# Reviewing a minibinder against a DUF6285 domain-containing protein

The binder covers a mostly helical surface of a DUF6285 domain-containing protein from Thermomonosporaceae, where leucines, valines, alanines and tyrosines lie among charged side chains and adjoining loops. The starting minibinder has 63 residues in three helices.

Target sequence, possibly one domain of the protein: MSPPHDAPDARELVAAVREFLERDVLGALHGGTRYHCLVAINVLGVVERELLLGAEHRERHRRRLAALGFADDASLAAALRSGALDDRYEEVKAALTAMVRDKLAVAAPGRADDDRPAGGGDGP

Starting binder: MESFKELAKELFEKFYEDFYESFYDHVSKDPDISDEEFFESFKELFEKVYGPRSTDLLLNIYK

Computed backbone of the complex, before any changes:
Amino acid sequence: MSPPHDAPDARELVAAVREFLERDVLGALHGGTRYHCLVAINVLGVVERELLLGAEHRERHRRRLAALGFADDASLAAALRSGALDDRYEEVKAALTAMVRDKLAVAAPGRADDDRPAGGGDGP
Amino acid sequence: MESFKELAKELFEKFYEDFYESFYDHVSKDPDISDEEFFESFKELFEKVYGPRSTDLLLNIYK
């Protein structure tokens, strides 16, 4: 998938290690070591999703910054702190919210879609 | 400005909460550590691995 590298690609290699830990190692572990294995499995999942989604998310991020008039996070942050974008609050909020949603798709995929409790809101 | 600082704080807290809950659901299958050990471990992991990579813009706005 990612020339010049051969198959299996990095995502497939990471998945193989995560599956090994889940299937063959975890059940034999106890206490703190078992906890650390669960953490490792979670981190490998994050890496897999970063490899799968990262290029798309980086490009979307670039486009969001460009739509606001900025080339990078640092310049956007400085402009926000200075008040230069105070008259564009809703536009900035939408961009930052979408950015957090993309980050959650990698870090915590079950939470990427603003998963509020049903009793707490009106649907569309 | 102050409204963007509040927005950044709100979004950071949402990310932190959502990541915490997802992480807890994933690793709560380990009955041999206390809630305090779990929380301190999560906090360390978030601060060293996930937070800086995922929320640096929000923290930069807030501070």
């Amino acid at each position: 998938m990612s020339p010049p590298h051969d198959a299996p690609d990095a995502r497939e290699l990471v998945a193989a290690v995560r599956e090994f830990l889940e299937r063959d190692v975890l059940g034999a572990l106890h206490g703190g070591t078992r906890y650390h294995c669960l953490v490792a499995i979670n981190v490998l999942g994050v890496v897999e999703r970063e490899l799968l989604l990262g290029a798309e998310h980086r490009e979307r991020h670039r486009r969001r910054l460009a739509a606001l008039g900025f080339a990078d996070d640092a310049s956007l942050a400085a402009a926000l702190r200075s008040g230069a974008l105070d008259d564009r609050y809703e536009e900035v909020k939408a961009a930052l919210t979408a950015m957090v949603r993309d980050k959650l798709a990698v870090a915590a995929p079950g939470r990427a879609d603003d998963d509020r409790p049903a009793g707490g809101g009106d649907g569309p | 400005m102050e409204s963007f600082k509040e927005l950044a704080k709100e979004l950071f807290e949402k990310f932190y909460e959502d990541f915490y809950e997802s992480f807890y659901d994933h690793v709560s299958k380990d009955p041999d550590i206390s809630d305090e050990e779990f929380f301190e471990s999560f906090k360390e992991l978030f601060e060293k691995v996930y937070g800086p990579r995922s929320t640096d813009l929000l923290l930069n706005i807030y501070k």

Every structure and outcome here is a computed view of the interface, and none is a laboratory measurement. Each round edits the reference, meaning the best design so far, and is judged against it.

## Round 1: D30W and I61D

D30W with I61D is predicted to bind far worse, so the starting design remains the reference. In it, binder Asp30 hydrogen-bonds to the backbone of target Tyr35, and binder Ile61, in helix 3, rests against target Ala77, Leu80 and Leu96. The variant cannot be placed reliably. A carboxylate in that nonpolar patch is a plausible cause, though the bulky tryptophan may contribute.

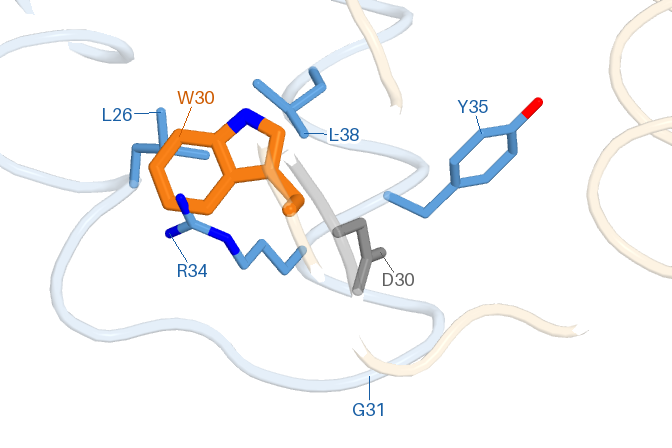
D30W overlaid on the reference pose near target Arg34, Tyr35 and Leu38, with the old side chain gray, the new one orange and target residues blue. Only one of the repeated predictions is pictured each time, with dashes for its possible hydrogen bonds; the discussion ignores those that don't recur across predictions.

## Round 2: I33F, R53H and I61Q

Together, I33F, R53H and I61Q are expected to hurt greatly and are dropped. They replace a loop isoleucine touching target Tyr35, a loop arginine paired with target Glu50, and again binder Ile61. No dependable arrangement emerges, so polarity at position 61 is only a suspect.

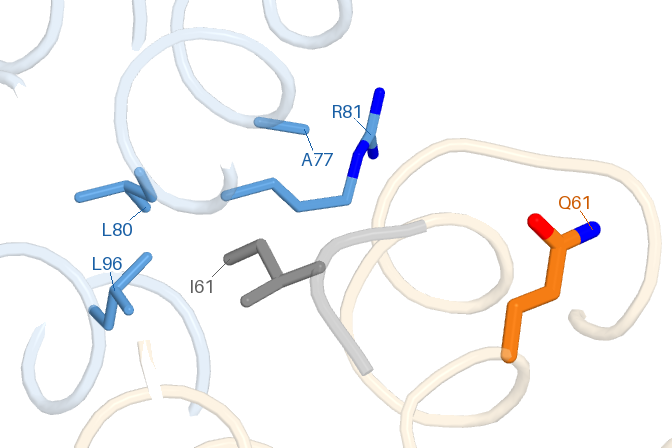
I61Q overlaid on the reference pose, beside target Ala77, Leu80 and Leu96.

## Round 3: L7K, L11F and F19Q

Predicted binding is much worse with L7K, L11F and F19Q, and the reference stands. Along its first helix, Leu7 meets target Tyr89, Lys93 and Leu96, Leu11 meets target Leu96 and Val100, and Phe19 meets target Ala107. The variant's placement is uncertain, but adding charge, bulk and polarity at once probably disrupts this hydrophobic face.

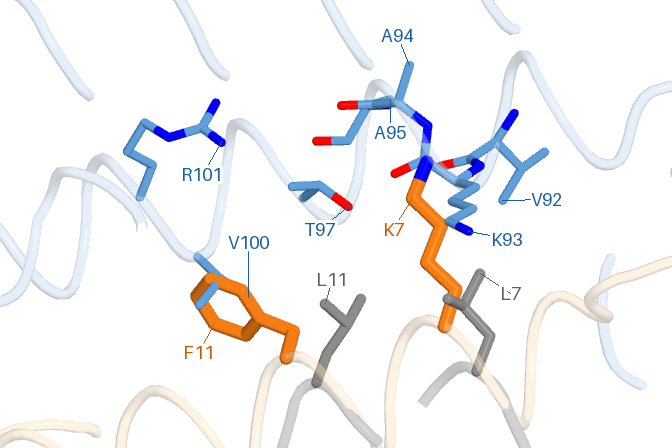
L11F and L7K overlaid on the reference pose, near target Lys93, Thr97 and Val100.

## Round 4: F4D, L7M and V27L

F4D, L7M and V27L are also expected to hurt badly and are discarded. Binder Phe4 normally nestles among target Leu80, Leu85, Asp86, Tyr89 and Val92, a largely nonpolar pocket ill suited to aspartate. The edits at binder Leu7 and Val27 are chemically milder, but without a trustworthy complex none can be cleared.

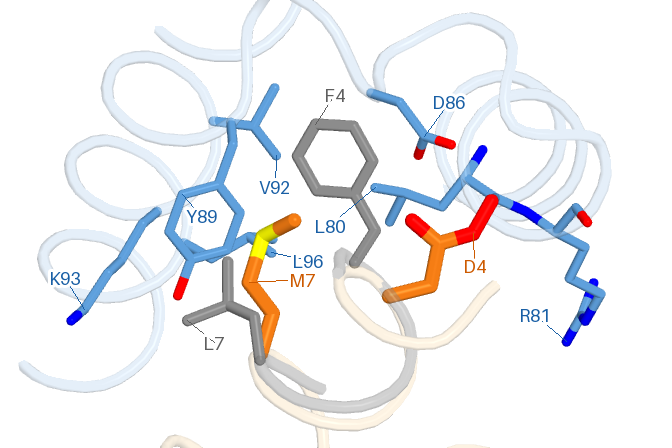
F4D and L7M with target Leu80, Tyr89, Val92 and Lys93.

## Round 5: E2L and N60L

With E2L and N60L the design is predicted to bind better and becomes the reference. Binder Glu2 has no steady partner, whereas Leu2 hydrogen-bonds through its backbone to target Tyr89. In helix 3, binder Leu60 lies against target Asp73 instead of Ala77, giving up a side-chain hydrogen bond to target Arg81 but keeping the backbone one. Binder Asp25 also gains a salt bridge to target Arg111, so the benefit may be partly indirect.

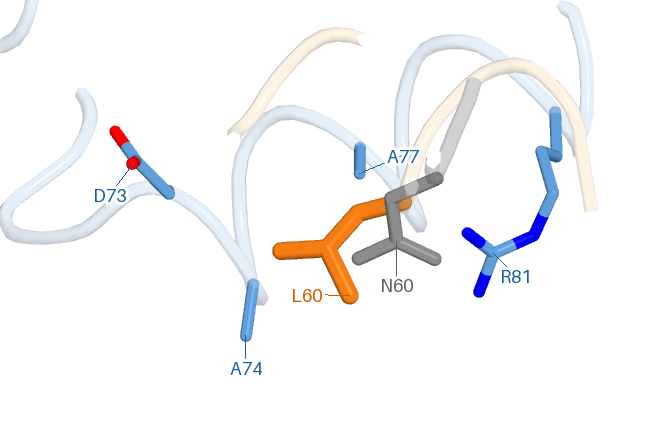
N60L with target Asp73, Ala77 and Arg81.

## Round 6: L2K and H26F

L2K and H26F leave predicted binding about level, and neither is kept. Binder Lys2 only grazes target Tyr89. Binder Phe26 still touches target Ile41 and Asn42, and trades histidine's hydrogen bond to the backbone of target Leu38 for nonpolar contact. A new salt bridge from binder Asp30 to target Arg34 may offset the losses.

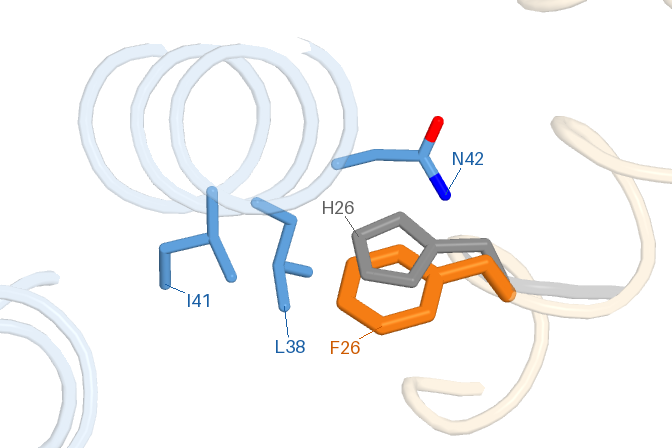
H26F with target Leu38, Ile41 and Asn42.

## Round 7: M1L, F4N and V27E

The set M1L, F4N and V27E is predicted to bind far worse and is dropped. Binder Leu1 loses target Tyr89, and binder Glu27 loses target Tyr35 and Leu38. Binder Asn4 forms hydrogen bonds with target Leu85 and Asp86 but no longer reaches Leu80. These polar contacts apparently cannot replace the lost hydrophobic burial.

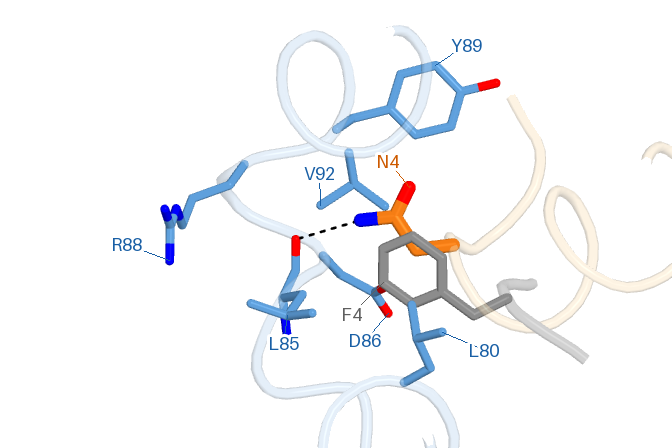
F4N among target Leu80, Leu85, Asp86 and Tyr89.

## Round 8: L2T, H26I and L60H

L2T, H26I and L60H are expected to hurt severely, leaving the reference unchanged. Binder Thr2 touches target Tyr89 without the backbone hydrogen bond, binder Ile26 hardly reaches target Leu38 and Asn42, and binder His60 loses target Asp73. Losses at separate sites may add up.

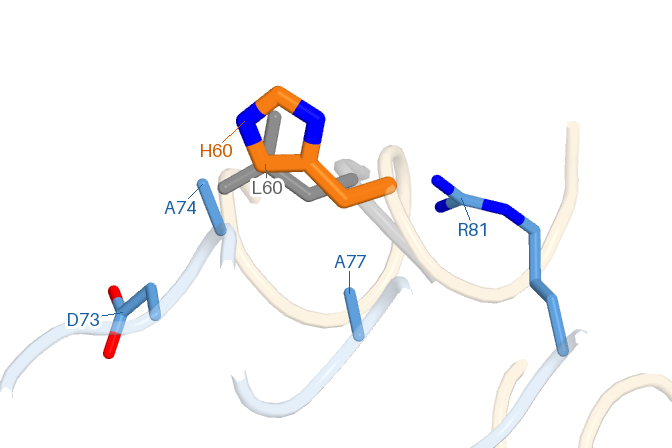
L60H with target Asp73, Ala77 and Arg81.

## Round 9: D18L, S22E and V27T

D18L, S22E and V27T, all in helix 1, are expected to help and are carried forward. Binder Leu18 adds target Arg111 to its Leu104 contact. Binder Glu22 stays against target Ala108 while reaching the Gly110 backbone with a hydrogen bond and Arg111 with a salt bridge. Arginine's aliphatic stem and charged tip plausibly suit this pairing of leucine and glutamate. Binder Thr27 keeps target Leu38 and exchanges Tyr35 for Val39.

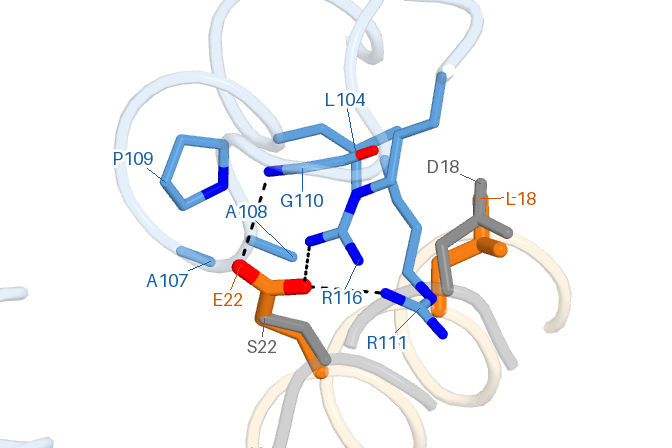
S22E and D18L with target Leu104, Ala108, Gly110 and Arg111.

## Round 10: F4I, L7D and L58T

Far worse binding is predicted for F4I, L7D and L58T, so none is kept. Binder Ile4 touches more of the target than phenylalanine does, and binder Asp7 bonds with target Tyr89 and Lys93, so those contacts do not explain the result. The cost may lie in burying an acid, or in binder position 58 losing target Met99 and binder Leu11 losing target Val100.

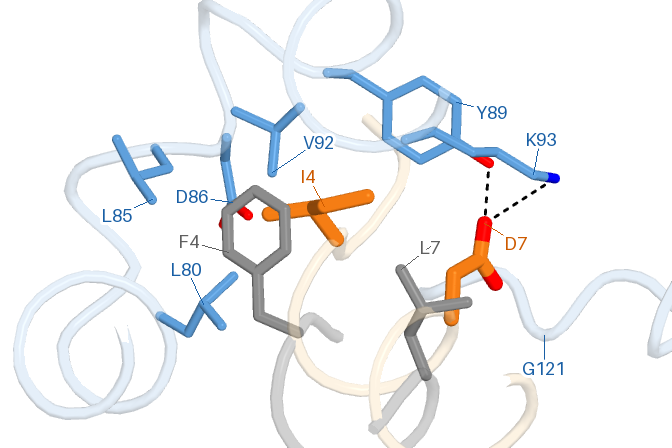
F4I and L7D with target Leu80, Tyr89, Val92 and Lys93.

## Round 11: D25E, S28A and P31A

The variant with D25E, S28A and P31A is predicted to bind better and takes over as the reference. Binder Ala28, late in helix 1, and Ala31, in the following loop, both settle against target Tyr35, where serine and proline make no lasting contact. Binder Thr27 joins them, suggesting that small nonpolar groups let this turn close around the ring. The gain comes despite binder Glu25 losing the salt bridge to target Arg111.

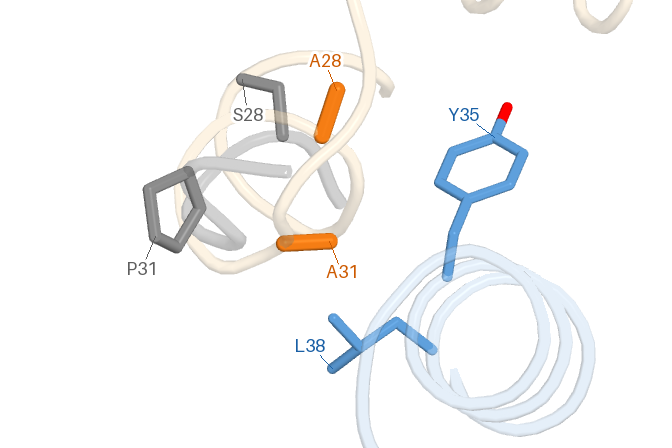
P31A and S28A beside target Tyr35 and Leu38, with the old binder overlaid on the new pose.

## Round 12: D30R and D35K

D30R and D35K make little predicted difference and are not adopted. Binder Arg30 keeps its backbone hydrogen bond to target Arg34 but replaces a salt bridge with neighbouring positive charges, perhaps compensated by new contact with target Leu38. Binder position 35, in helix 2, has no steady partner either way.

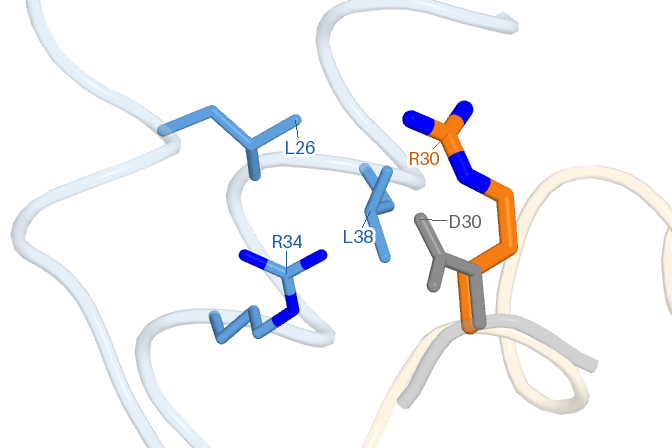
D30R with target Leu26, Arg34 and Leu38.

## Round 13: L18D and T27V

The reversions L18D and T27V are expected to hurt, so the reference holds. Binder Asp18 retains target Leu104 and Arg111 but loses Asp114 and Arg116, while binder Val27 swaps target Tyr35 for Asn42. Leucine's broader reach along the target loop may matter, although the two edits are not separated.

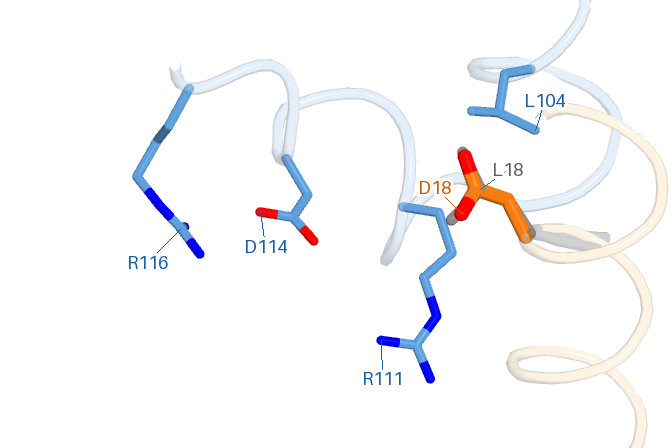
L18D with target Leu104, Arg111, Asp114 and Arg116.

## Round 14: A31P and I61V

A31P with I61V is predicted to bind much worse and is discarded. Binder Pro31 loses target Tyr35, as do binder Thr27 and Ala28. The shorter binder Val61 keeps target Ala77 and Leu80 but falls short of Leu96. From this round alone, either site could be responsible.

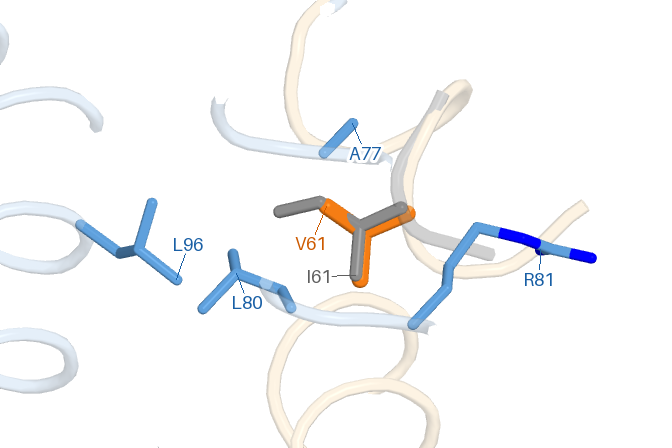
I61V with target Ala77, Leu80 and Leu96.

## Round 15: E10L and D30S

Predicted binding barely moves with E10L and D30S, and the reference stays. Binder Leu10 loses glutamate's contacts with target Ala118 and Gly119. Binder Ser30 keeps the backbone hydrogen bond to target Arg34 without the salt bridge. Both lost interactions appear dispensable.

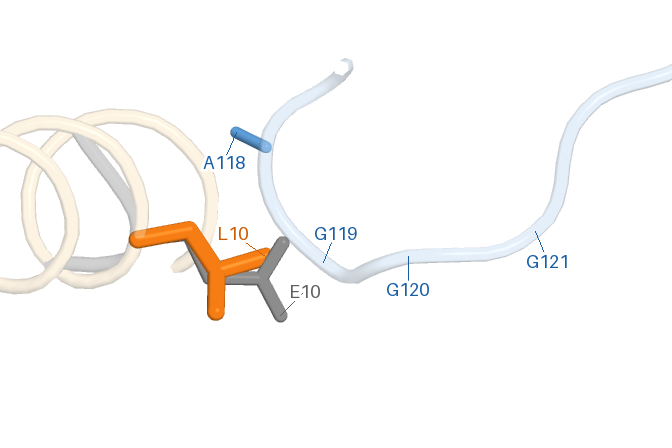
E10L beside target Ala118 through Gly121.

## Round 16: F4I, E22T and S41L

F4I, E22T and S41L are expected to hurt greatly and are dropped. Binder Ile4 this time loses target Leu85 and Asp86. Binder Thr22 loses target Gly110 and offers target Arg111 a hydrogen bond in place of a salt bridge. In helix 2, binder Leu41 forfeits serine's hydrogen bond and packing with target Tyr35. Any of these could contribute.

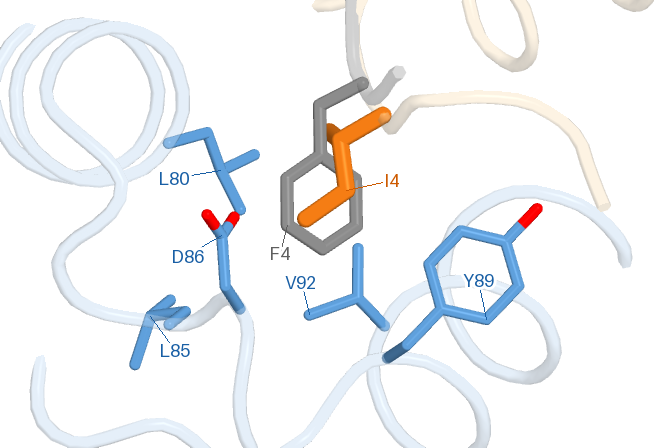
F4I among target Leu80, Leu85, Tyr89 and Val92.

## Round 17: L2K, E25D and I61V

L2K, E25D and I61V are predicted to be roughly neutral and are not kept. Binder Lys2 only brushes target Tyr89, while binder Asp25 restores the salt bridge to target Arg111. Binder Val61 again misses target Leu96 but adds a backbone hydrogen bond to target Arg81. Valine's tolerance here points toward A31P as the larger problem in round 14, though compensation is possible.

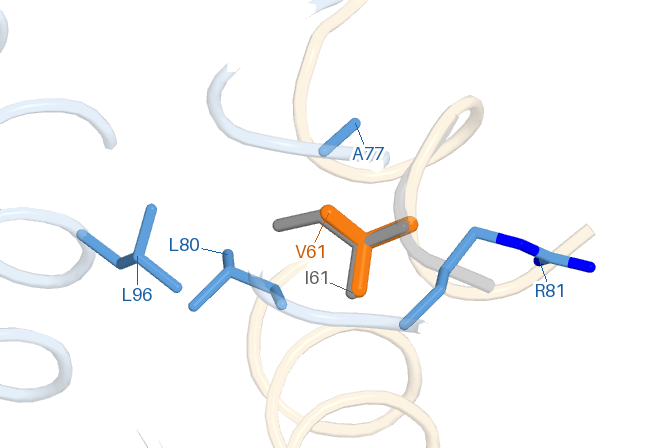
I61V with target Ala77, Leu80, Arg81 and Leu96.

## The design with E2L, D18L, S22E, D25E, V27T, S28A, P31A and N60L

The best design is the reference from round 11, which includes the edits from rounds 5 and 9. Its interface is modelled with confidence, and it is predicted to bind far better than the start.

Final binder: MLSFKELAKELFEKFYELFYEEFYEHTAKDADISDEEFFESFKELFEKVYGPRSTDLLLLIYK

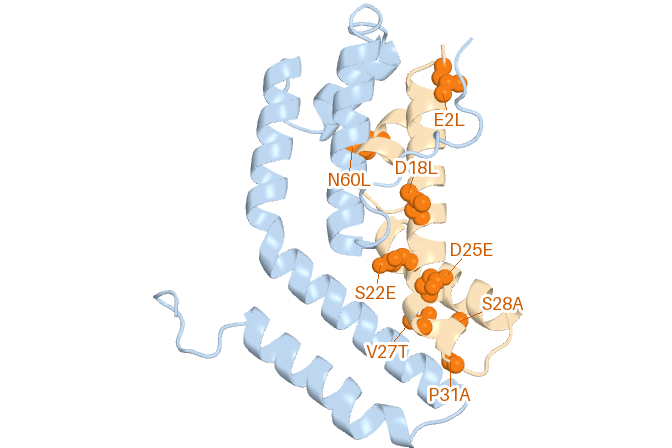
The final complex, with the target pale blue, the binder pale orange and side chains that differ from the start as orange spheres.

## What this target wants from a binder

The predictions favor a hydrophobic face built on binder Phe4, Leu7, Leu11, Phe15 and Phe19, joined by Leu57, Leu58 and Ile61. It covers the target from the Leu80 and Tyr89 pocket across Leu96 to Ala107. Every variant replacing binder Phe4 or Leu7 fares far worse, as do those with a polar residue at 61, though always alongside other edits. Valine at 61 can be tolerated, and leucines at binder positions 2 and 60 are favored as a pair.

Around target Tyr35, the predictions favor small side chains: binder Thr27, Ala28 and Ala31, with Ser41 supplying a hydrogen bond. At the target's Arg111 loop, they favor a nonpolar binder Leu18 beside an acidic Glu22. Charges at binder positions 10, 30 and 35 appear to matter little. The edits to avoid are those that put charge or polarity into the hydrophobic face, or that bring proline or extra bulk to the binder positions 31 and 41 flanking target Tyr35.